User: The target is a PH domain-containing protein from Cellulophaga.

Target sequence: MRTFNLTESDTTILLKKDKAEIENWIENLEFINTELEYFTEIETKILKDNSINQLIQTLKRGNTLKLGILYRCESNMSKIRECDSMQCDTYYLNNHEKNRTSYLEHMKLCYQLKTKIYDNLLKFKVT

Starting nanobody, numbered sequentially: QVQLVESGGGLVQPGRSLRLSCAASGYPISKSIMAWYRQAPGKQRELVASIYSEDLIDYADSVKGRFTISRDNGKNTVYLQMNSLKPEDTAVYYCNVAFRDYWGQGTQVTVSS

Backbone model:
Amino acid sequence: MRTFNLTESDTTILLKKDKAEIENWIENLEFINTELEYFTEIETKILKDNSINQLIQTLKRGNTLKLGILYRCESNMSKIRECDSMQCDTYYLNNHEKNRTSYLEHMKLCYQLKTKIYDNLLKFKVT
Amino acid sequence: QVQLVESGGGLVQPGRSLRLSCAASGYPISKSIMAWYRQAPGKQRELVASIYSEDLIDYADSVKGRFTISRDNGKNTVYLQMNSLKPEDTAVYYCNVAFRDYWGQGTQVTVSS
Repeated sequence: MRTFNLTESDTTILLKKDKAEIENWIENLEFINTELEYFTEIETKILKDNSINQLIQTLKRGNTLKLGILYRCESNMSKIRECDSMQCDTYYLNNHEKNRTSYLEHMKLCYQLKTKIYDNLLKFKVT
Repeated sequence: QVQLVESGGGLVQPGRSLRLSCAASGYPISKSIMAWYRQAPGKQRELVASIYSEDLIDYADSVKGRFTISRDNGKNTVYLQMNSLKPEDTAVYYCNVAFRDYWGQGTQVTVSS
């Protein structure tokens, strides 16, 4: 359990939390890769909606792009200790906020796709 | 309440250009995949172009190199620039928010001599 220590900078604490958040986002997006492969198979074999399948492929590429960005951020986290100015700290913190926004918006698209797939499956006639 | 309004269709000769617009209200297009579809008489509606980001744009093979999708998030508007139009491009063109049932009314494009 971490207690607050006023001798540790607020910036150091924020960067540690950002690192943990990036690690969680990476894990979630890696699972979404698997989920999107399942959705591709469902559309191909069951629902057969080619336009939806094309958009699933777009979302898969988007997921790969966002993972690449986050892997680079994770890889660079040790370099943040080389940051020795207020402007440098602000740059990294603001970049993380951009990544959070991008991640959350992408997750909403993934949820909308999932809902669409489930809705189409519920309407599917299985006679 | 979400509205999508397409405009810019018309009758043109082969080889000419048109620019379609899709003005959205009640929904921020910057947070979605925006798509253009078309439907010719007697055919199924097909995806023509989609934009997730400026770096992630997809086109149907039949329109690659001739059509360009773009968007202006400040105007909440999506565009489809259609160059080198062919008779096969004749259809009603629809704007859509991907994975949602938000559709415009469509705009007719007719390419004929």

All structures and binding outcomes discussed here come from computation, not experiment.

What does Y52E do to the nanobody?

Model: It is predicted to diminish binding sharply. In CDR2, Y52 lies against the target's T58, G62, K66, H106 and L109 and hydrogen bonds to H106. With glutamate, no reliable complex emerges. A short, charged side chain probably cannot replace a ring that spans two helical segments.

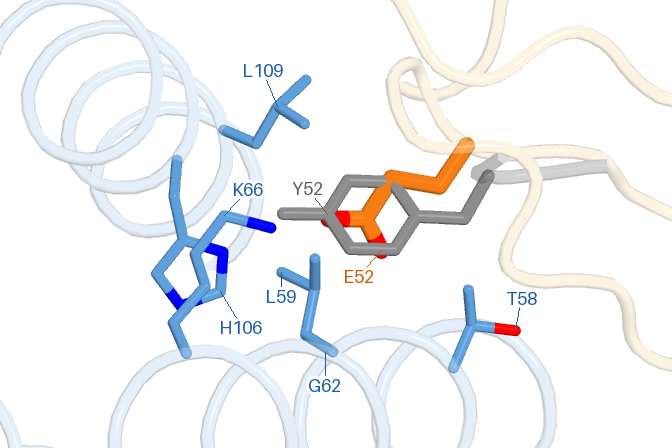
Y52E beside target G62, K66, H106 and L109, with the old side chain gray, the new one orange and target residues blue. Dashes in these pictures mark polar contacts in a single prediction; a bond that most other predictions lack is treated as absent in the text.

User: What about L56D+F99V?

Model: The pair is predicted to be very damaging. L56 in CDR2 rests on target R61 and L65, while F99 in CDR3 covers target L55, L59, Q112 and L113. The design has no dependable binding mode. Both mutations remove hydrophobic surface, and their effects cannot be separated here.

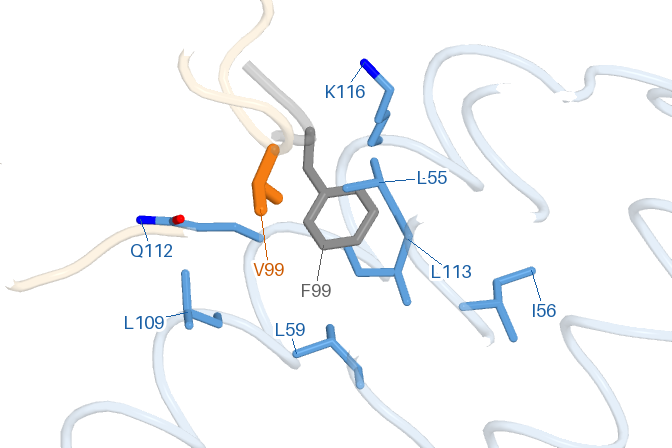
F99V with target L55, L59, Q112 and L113.

User: How does I33L+D55T fare?

Model: It ranks higher and becomes the parent sequence. In CDR1, I33 only grazes the target, whereas L33 settles against target L55 and L109, although the binder's A98 loses its contact with L55. Neither aspartate nor threonine at CDR2 position 55 holds a steady contact. Leucine's branching may fit the hydrophobic patch better, but neither mutation is tested alone.

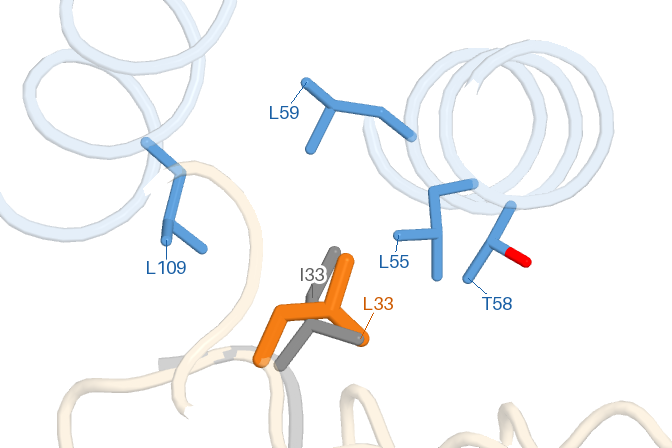
I33L among target L55, T58, L59 and L109.

User: And F99V+R100N in CDR3?

Model: This design ranks lower. V99 keeps target Q112 and L113 but no longer reaches L55 or L59. N100 gives up arginine's contact with target Q112 and merely brushes K116. The binder's L33 gains target T58, but its Y37 and L56 lose target S51 and L65. Valine seems too short to fill the space the ring occupies.

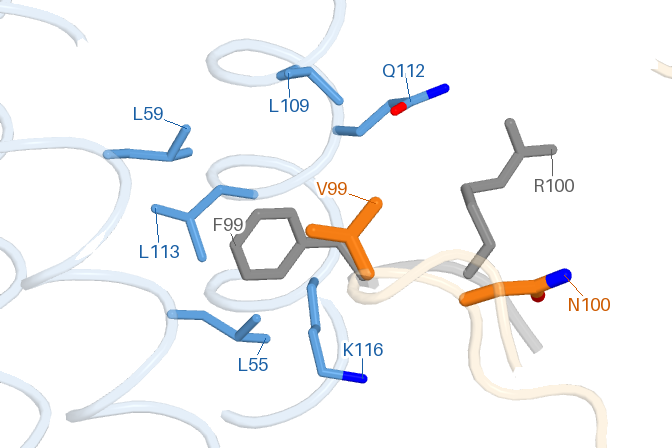
F99V+R100N near target L55, L59, Q112 and K116.

User: What happens with F99N+R100S?

Model: Predicted binding falls steeply, and no convincing complex forms. The parent's F99 sits among three target leucines, with R100 against target Q112. A polar amide is probably a poor partner for those leucines, though serine may contribute to the loss.

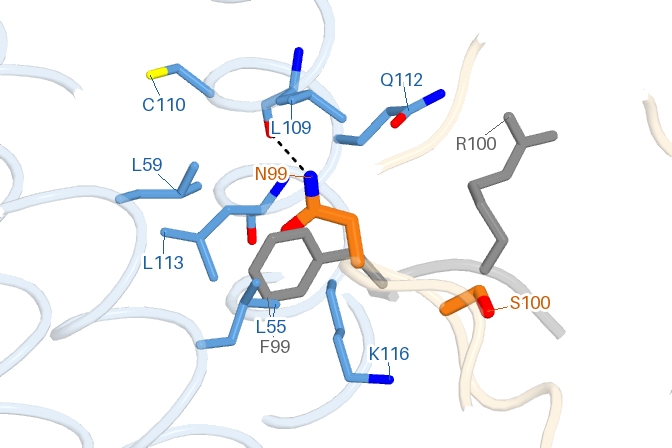
F99N+R100S with target L55, L59, Q112 and L113.

User: What is the prediction for Y52P+L56I?

Model: The design ranks far lower, with no trustworthy placement on the target. Proline offers neither Y52's broad ring nor its hydrogen bond to target H106, and it may distort CDR2. Isoleucine is a milder change to the residue facing target R61 and L65, but its own effect is unknown.

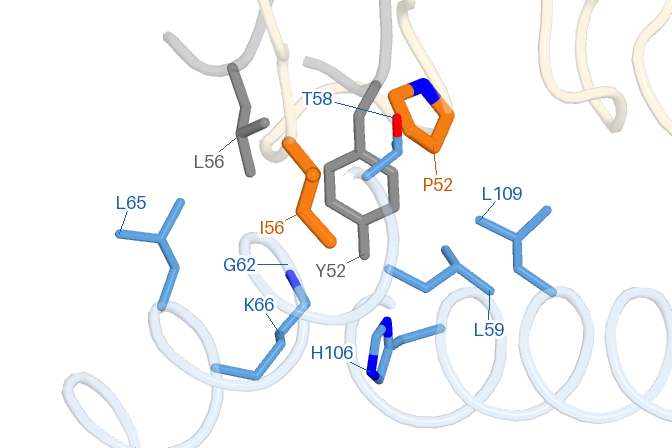
Y52P+L56I near target G62, L65, H106 and L109.

User: How about L56V alone?

Model: L56V is predicted to boost binding and joins the parent sequence. Leucine touches target R61 and L65, while valine touches R61 and G62. The binder also gains a hydrogen bond from S50 to target T58, another from the I57 backbone to target R61, and packing of D58 against target T58. The shorter side chain may let CDR2 sit closer to the helix.

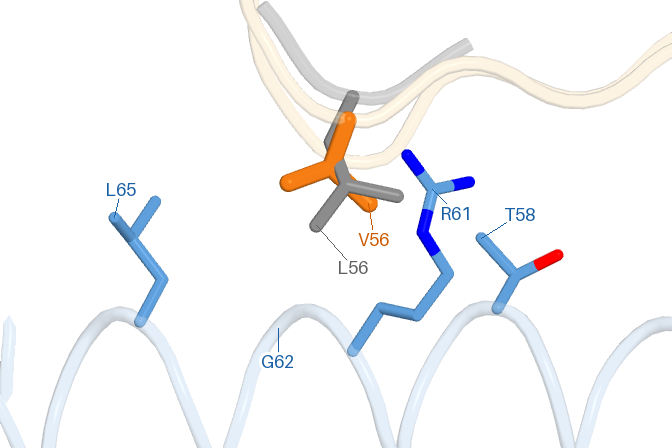
L56V facing target T58, R61, G62 and L65.

User: What does F99Y+R100A do?

Model: It is predicted to be strongly damaging. Y99 retains phenylalanine's contacts, adds target L109 and hydrogen bonds to the backbone of target L55. However, A100 loses target Q112, the binder's L33 trades target L55 and L109 for T58, and its Y37 leaves target S51. The added hydroxyl may unsettle neighboring packing, though the loss of arginine could also matter.

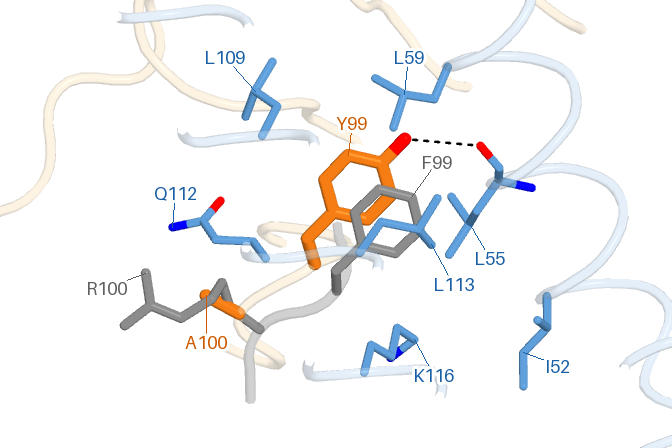
F99Y+R100A with target L55, L109, Q112 and L113.

User: And S50R+S53G in CDR2?

Model: This one ranks much lower and yields no credible complex. The binder's S50 hydrogen bonds to target T58, while S53 only skims target L65. Arginine may be too large for the serine's space, and glycine may loosen the loop.

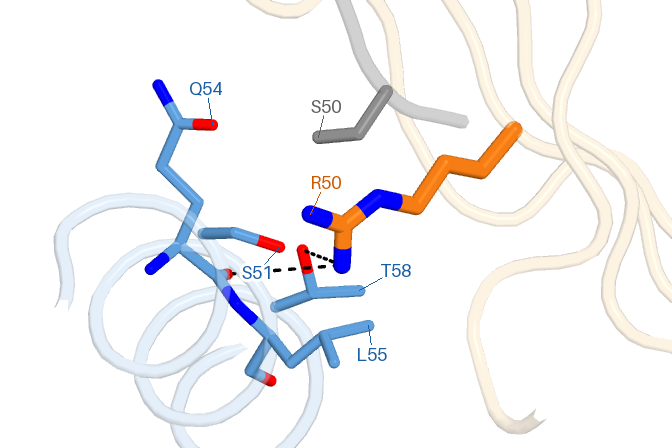
S50R near target S51, Q54, L55 and T58.

User: What about R100I?

Model: It is predicted to be tolerated, ranking about level with the parent sequence, which stays unchanged. Isoleucine lies against target Q112 just as arginine does. That suggests this contact needs some side-chain bulk but no positive charge.

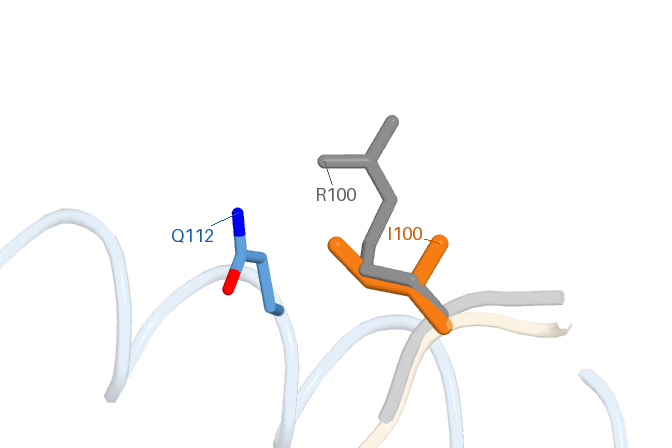
R100I beside target Q112.

User: How does D58N+F99V compare?

Model: It is predicted to diminish binding greatly. The binder's D58, in CDR2, hydrogen bonds to target T58 and forms a salt bridge with R61, whereas N58 hydrogen bonds to target Q54 instead. V99 loses target L55, as does the binder's L33, and Y37 comes away from target S51. The hydrophobic center of the interface appears to loosen.

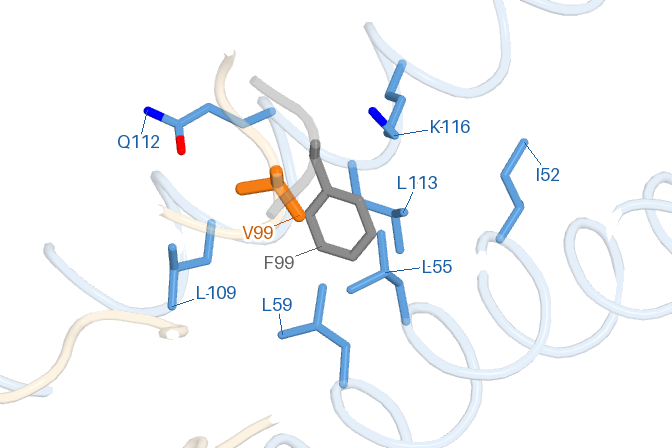
F99V with target L55, L109, Q112 and L113.

User: And D58N by itself?

Model: Predicted binding is essentially unchanged, and the parent sequence is kept. N58 has only faint contact with target Q54, T58 and R61, so aspartate's salt bridge and hydrogen bond seem to add little overall, perhaps because water competes for them. This points to F99V as the main liability in the previous design.

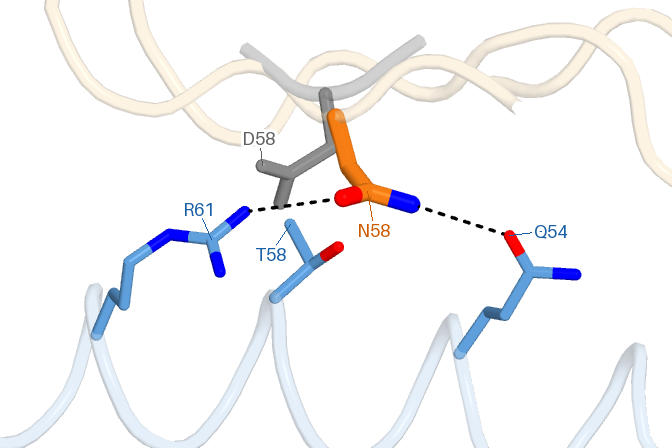
D58N near target Q54, T58 and R61.

User: What comes of Y52R+T55H?

Model: The design ranks far lower, and its position on the target is unresolved. The binder's T55 hardly meets target R61 and L65, so it has little contact to lose. Replacing Y52 removes the ring against target G62, H106 and L109 and may bring a positive charge near K66. That is the likelier cause, although histidine is not tested separately.

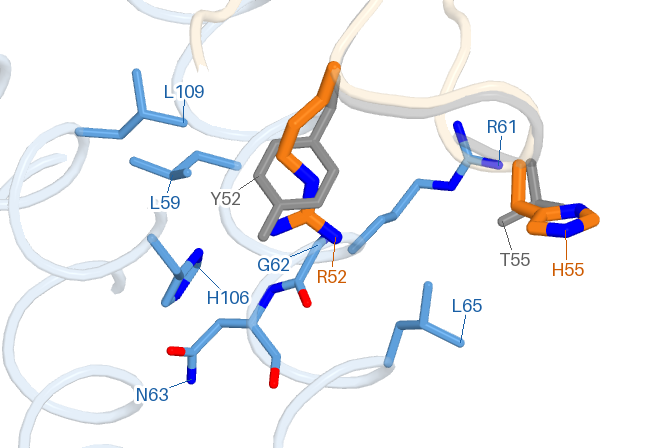
Y52R+T55H, overlaid on the parent's pose, near target R61, G62, L65 and H106.

User: What does L33T do?

Model: L33T is predicted to be highly damaging. Leucine packs against target L55 and L109, but threonine makes only glancing contact with T58 and L109. The binder's Y37 also loses target S51. A smaller, more polar residue probably leaves the hydrophobic patch underfilled.

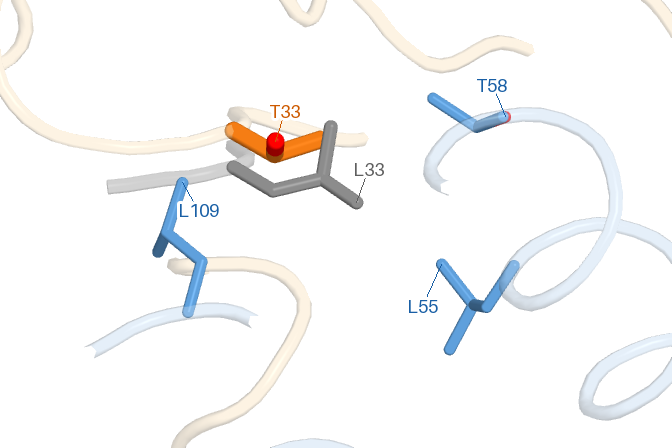
L33T with target L55, T58 and L109.

User: How about Y27Q+F99V?

Model: It ranks well below the parent sequence, a large drop. Y27 in CDR1 hydrogen bonds to target Q112, while Q27 makes no lasting contact. V99 again misses target L55, the binder's L33 and L47 lose that same leucine, and Y37 loses target S51. The pattern resembles the other V99 designs, so the cost of Y27Q itself is unclear.

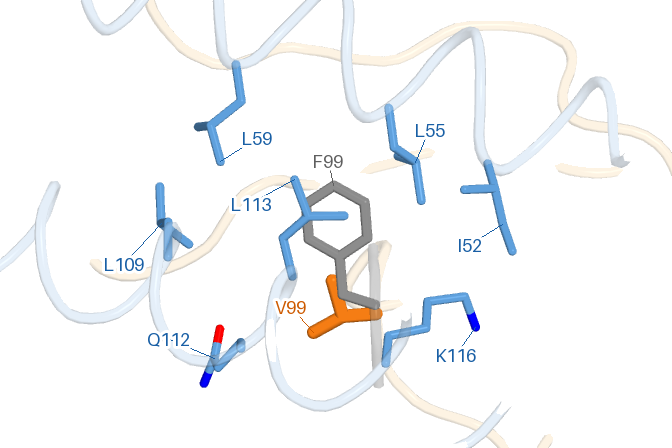
F99V near target I52, L55, Q112 and L113.

User: And L33W?

Model: It is predicted to diminish binding markedly. W33 touches target L55, T58 and L59 but gives up L109. Elsewhere, the binder's S50 loses its hydrogen bond to target T58, Y52 loses target K66, and Y37 loses target S51. The large indole plausibly pushes neighboring residues off the surface.

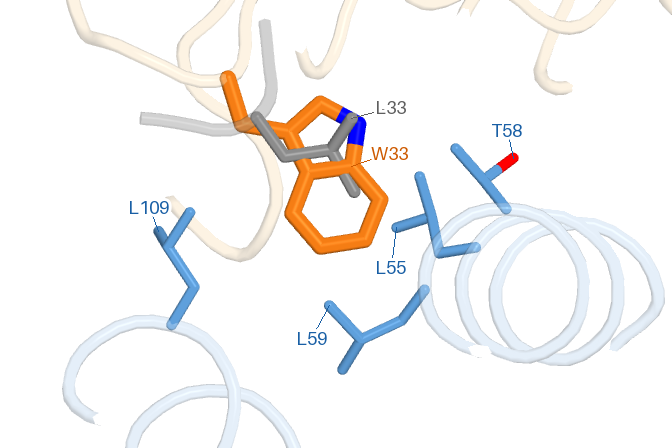
L33W among target L55, T58, L59 and L109.

User: What is the result for S50G+I57Y?

Model: The pair is predicted to be severely damaging, with no well-defined complex. Glycine removes the hydroxyl that bonds to target T58. I57 in CDR2 bonds to target R61 through its backbone, which tyrosine could preserve in principle, though a bulky ring might shift the strand. Either mutation could be responsible.

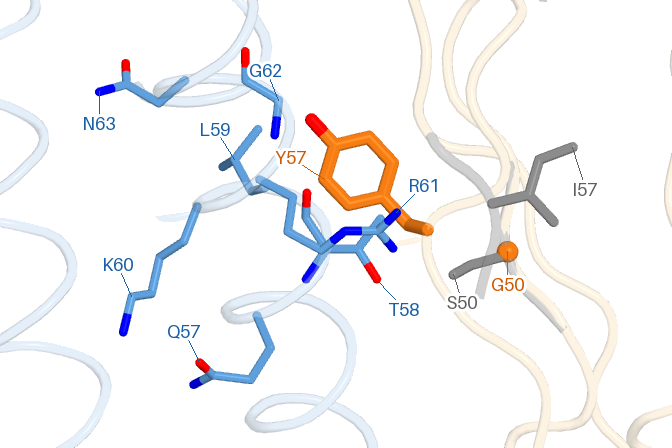
S50G+I57Y, overlaid on the parent's pose, near target Q57, T58 and R61.

User: How does L33F+A98L do?

Model: It ranks much lower. F33 contacts target T58, L59 and L109 but loses L55, which L98 in CDR3 now presses on more firmly than alanine does. The binder's F99 gains target L59, yet its K31, Y37 and Y52 lose target E105, S51 and K66, respectively. Two enlarged side chains may crowd the center and lift the edges.

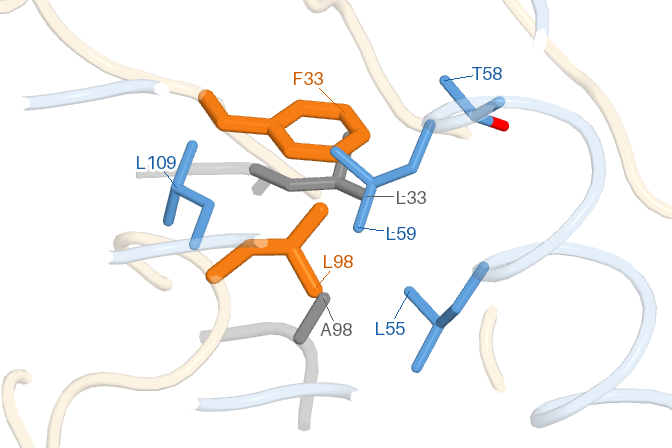
L33F+A98L with target L55, T58, L59 and L109.

User: What about K31G+D58G?

Model: It is predicted to be advantageous and becomes the parent sequence. K31 in CDR1 rests against target E105, and D58 bonds to target T58 and R61, while the two glycines scarcely touch those partners. These lost contacts do not explain the gain. Added flexibility or less burial of charge might help, but neither mutation can be credited alone.

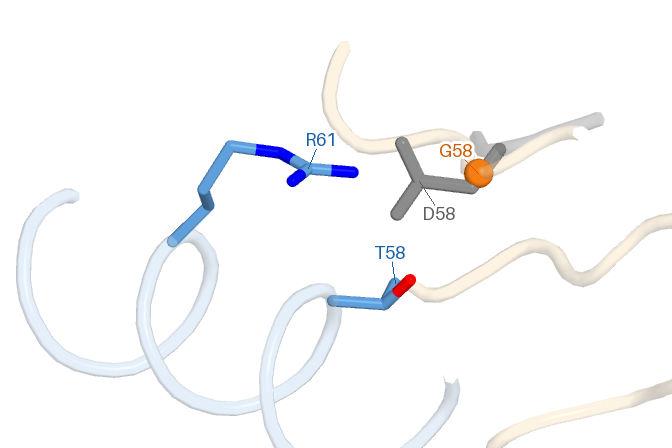
D58G beside target T58 and R61.

User: Which design is best overall?

Model: The one carrying K31G+I33L+D55T+L56V+D58G, which ranks far higher than the starting nanobody and has a confidently predicted interface.

Its sequence is: QVQLVESGGGLVQPGRSLRLSCAASGYPISGSLMAWYRQAPGKQRELVASIYSETVIGYADSVKGRFTISRDNGKNTVYLQMNSLKPEDTAVYYCNVAFRDYWGQGTQVTVSS

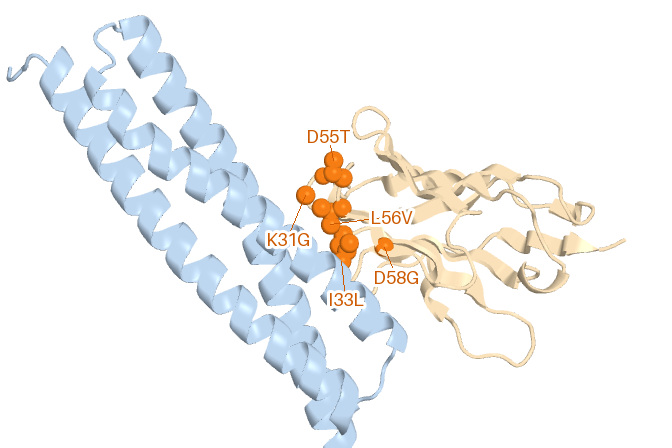
The whole final complex, with the target pale blue, the binder pale orange and side chains that differ from the start as orange spheres.

User: What does this target want from a binder?

Model: The predictions favor closely fitted hydrophobic side chains on its helical face. The binder's F99 covers target I52, L55, L109, Q112 and L113, and L33 adjoins it on L55 and L109. Y52 spans target L59, G62, K66, H106 and L109, with a hydrogen bond to H106. Every design replacing F99 or Y52 ranks lower, though most carry a second mutation. Position 33 appears to want a medium-sized aliphatic residue, since threonine and both aromatics tried fare badly.

Around that center, the predictions favor a compact valine at binder position 56, with S50 and the I57 backbone hydrogen bonding to target T58 and R61. Framework residues Y37 and L47 cover the end of the site around target S51, and many lower-ranked designs lose the Y37 contact. Charge looks dispensable at binder positions 31, 58 and 100: the first two accept glycine together, and the third accepts isoleucine.

The changes to avoid, by these predictions, are shrinking or adding polarity to the hydrophobic center, removing the ring at position 52, and adding bulk that displaces neighboring contacts.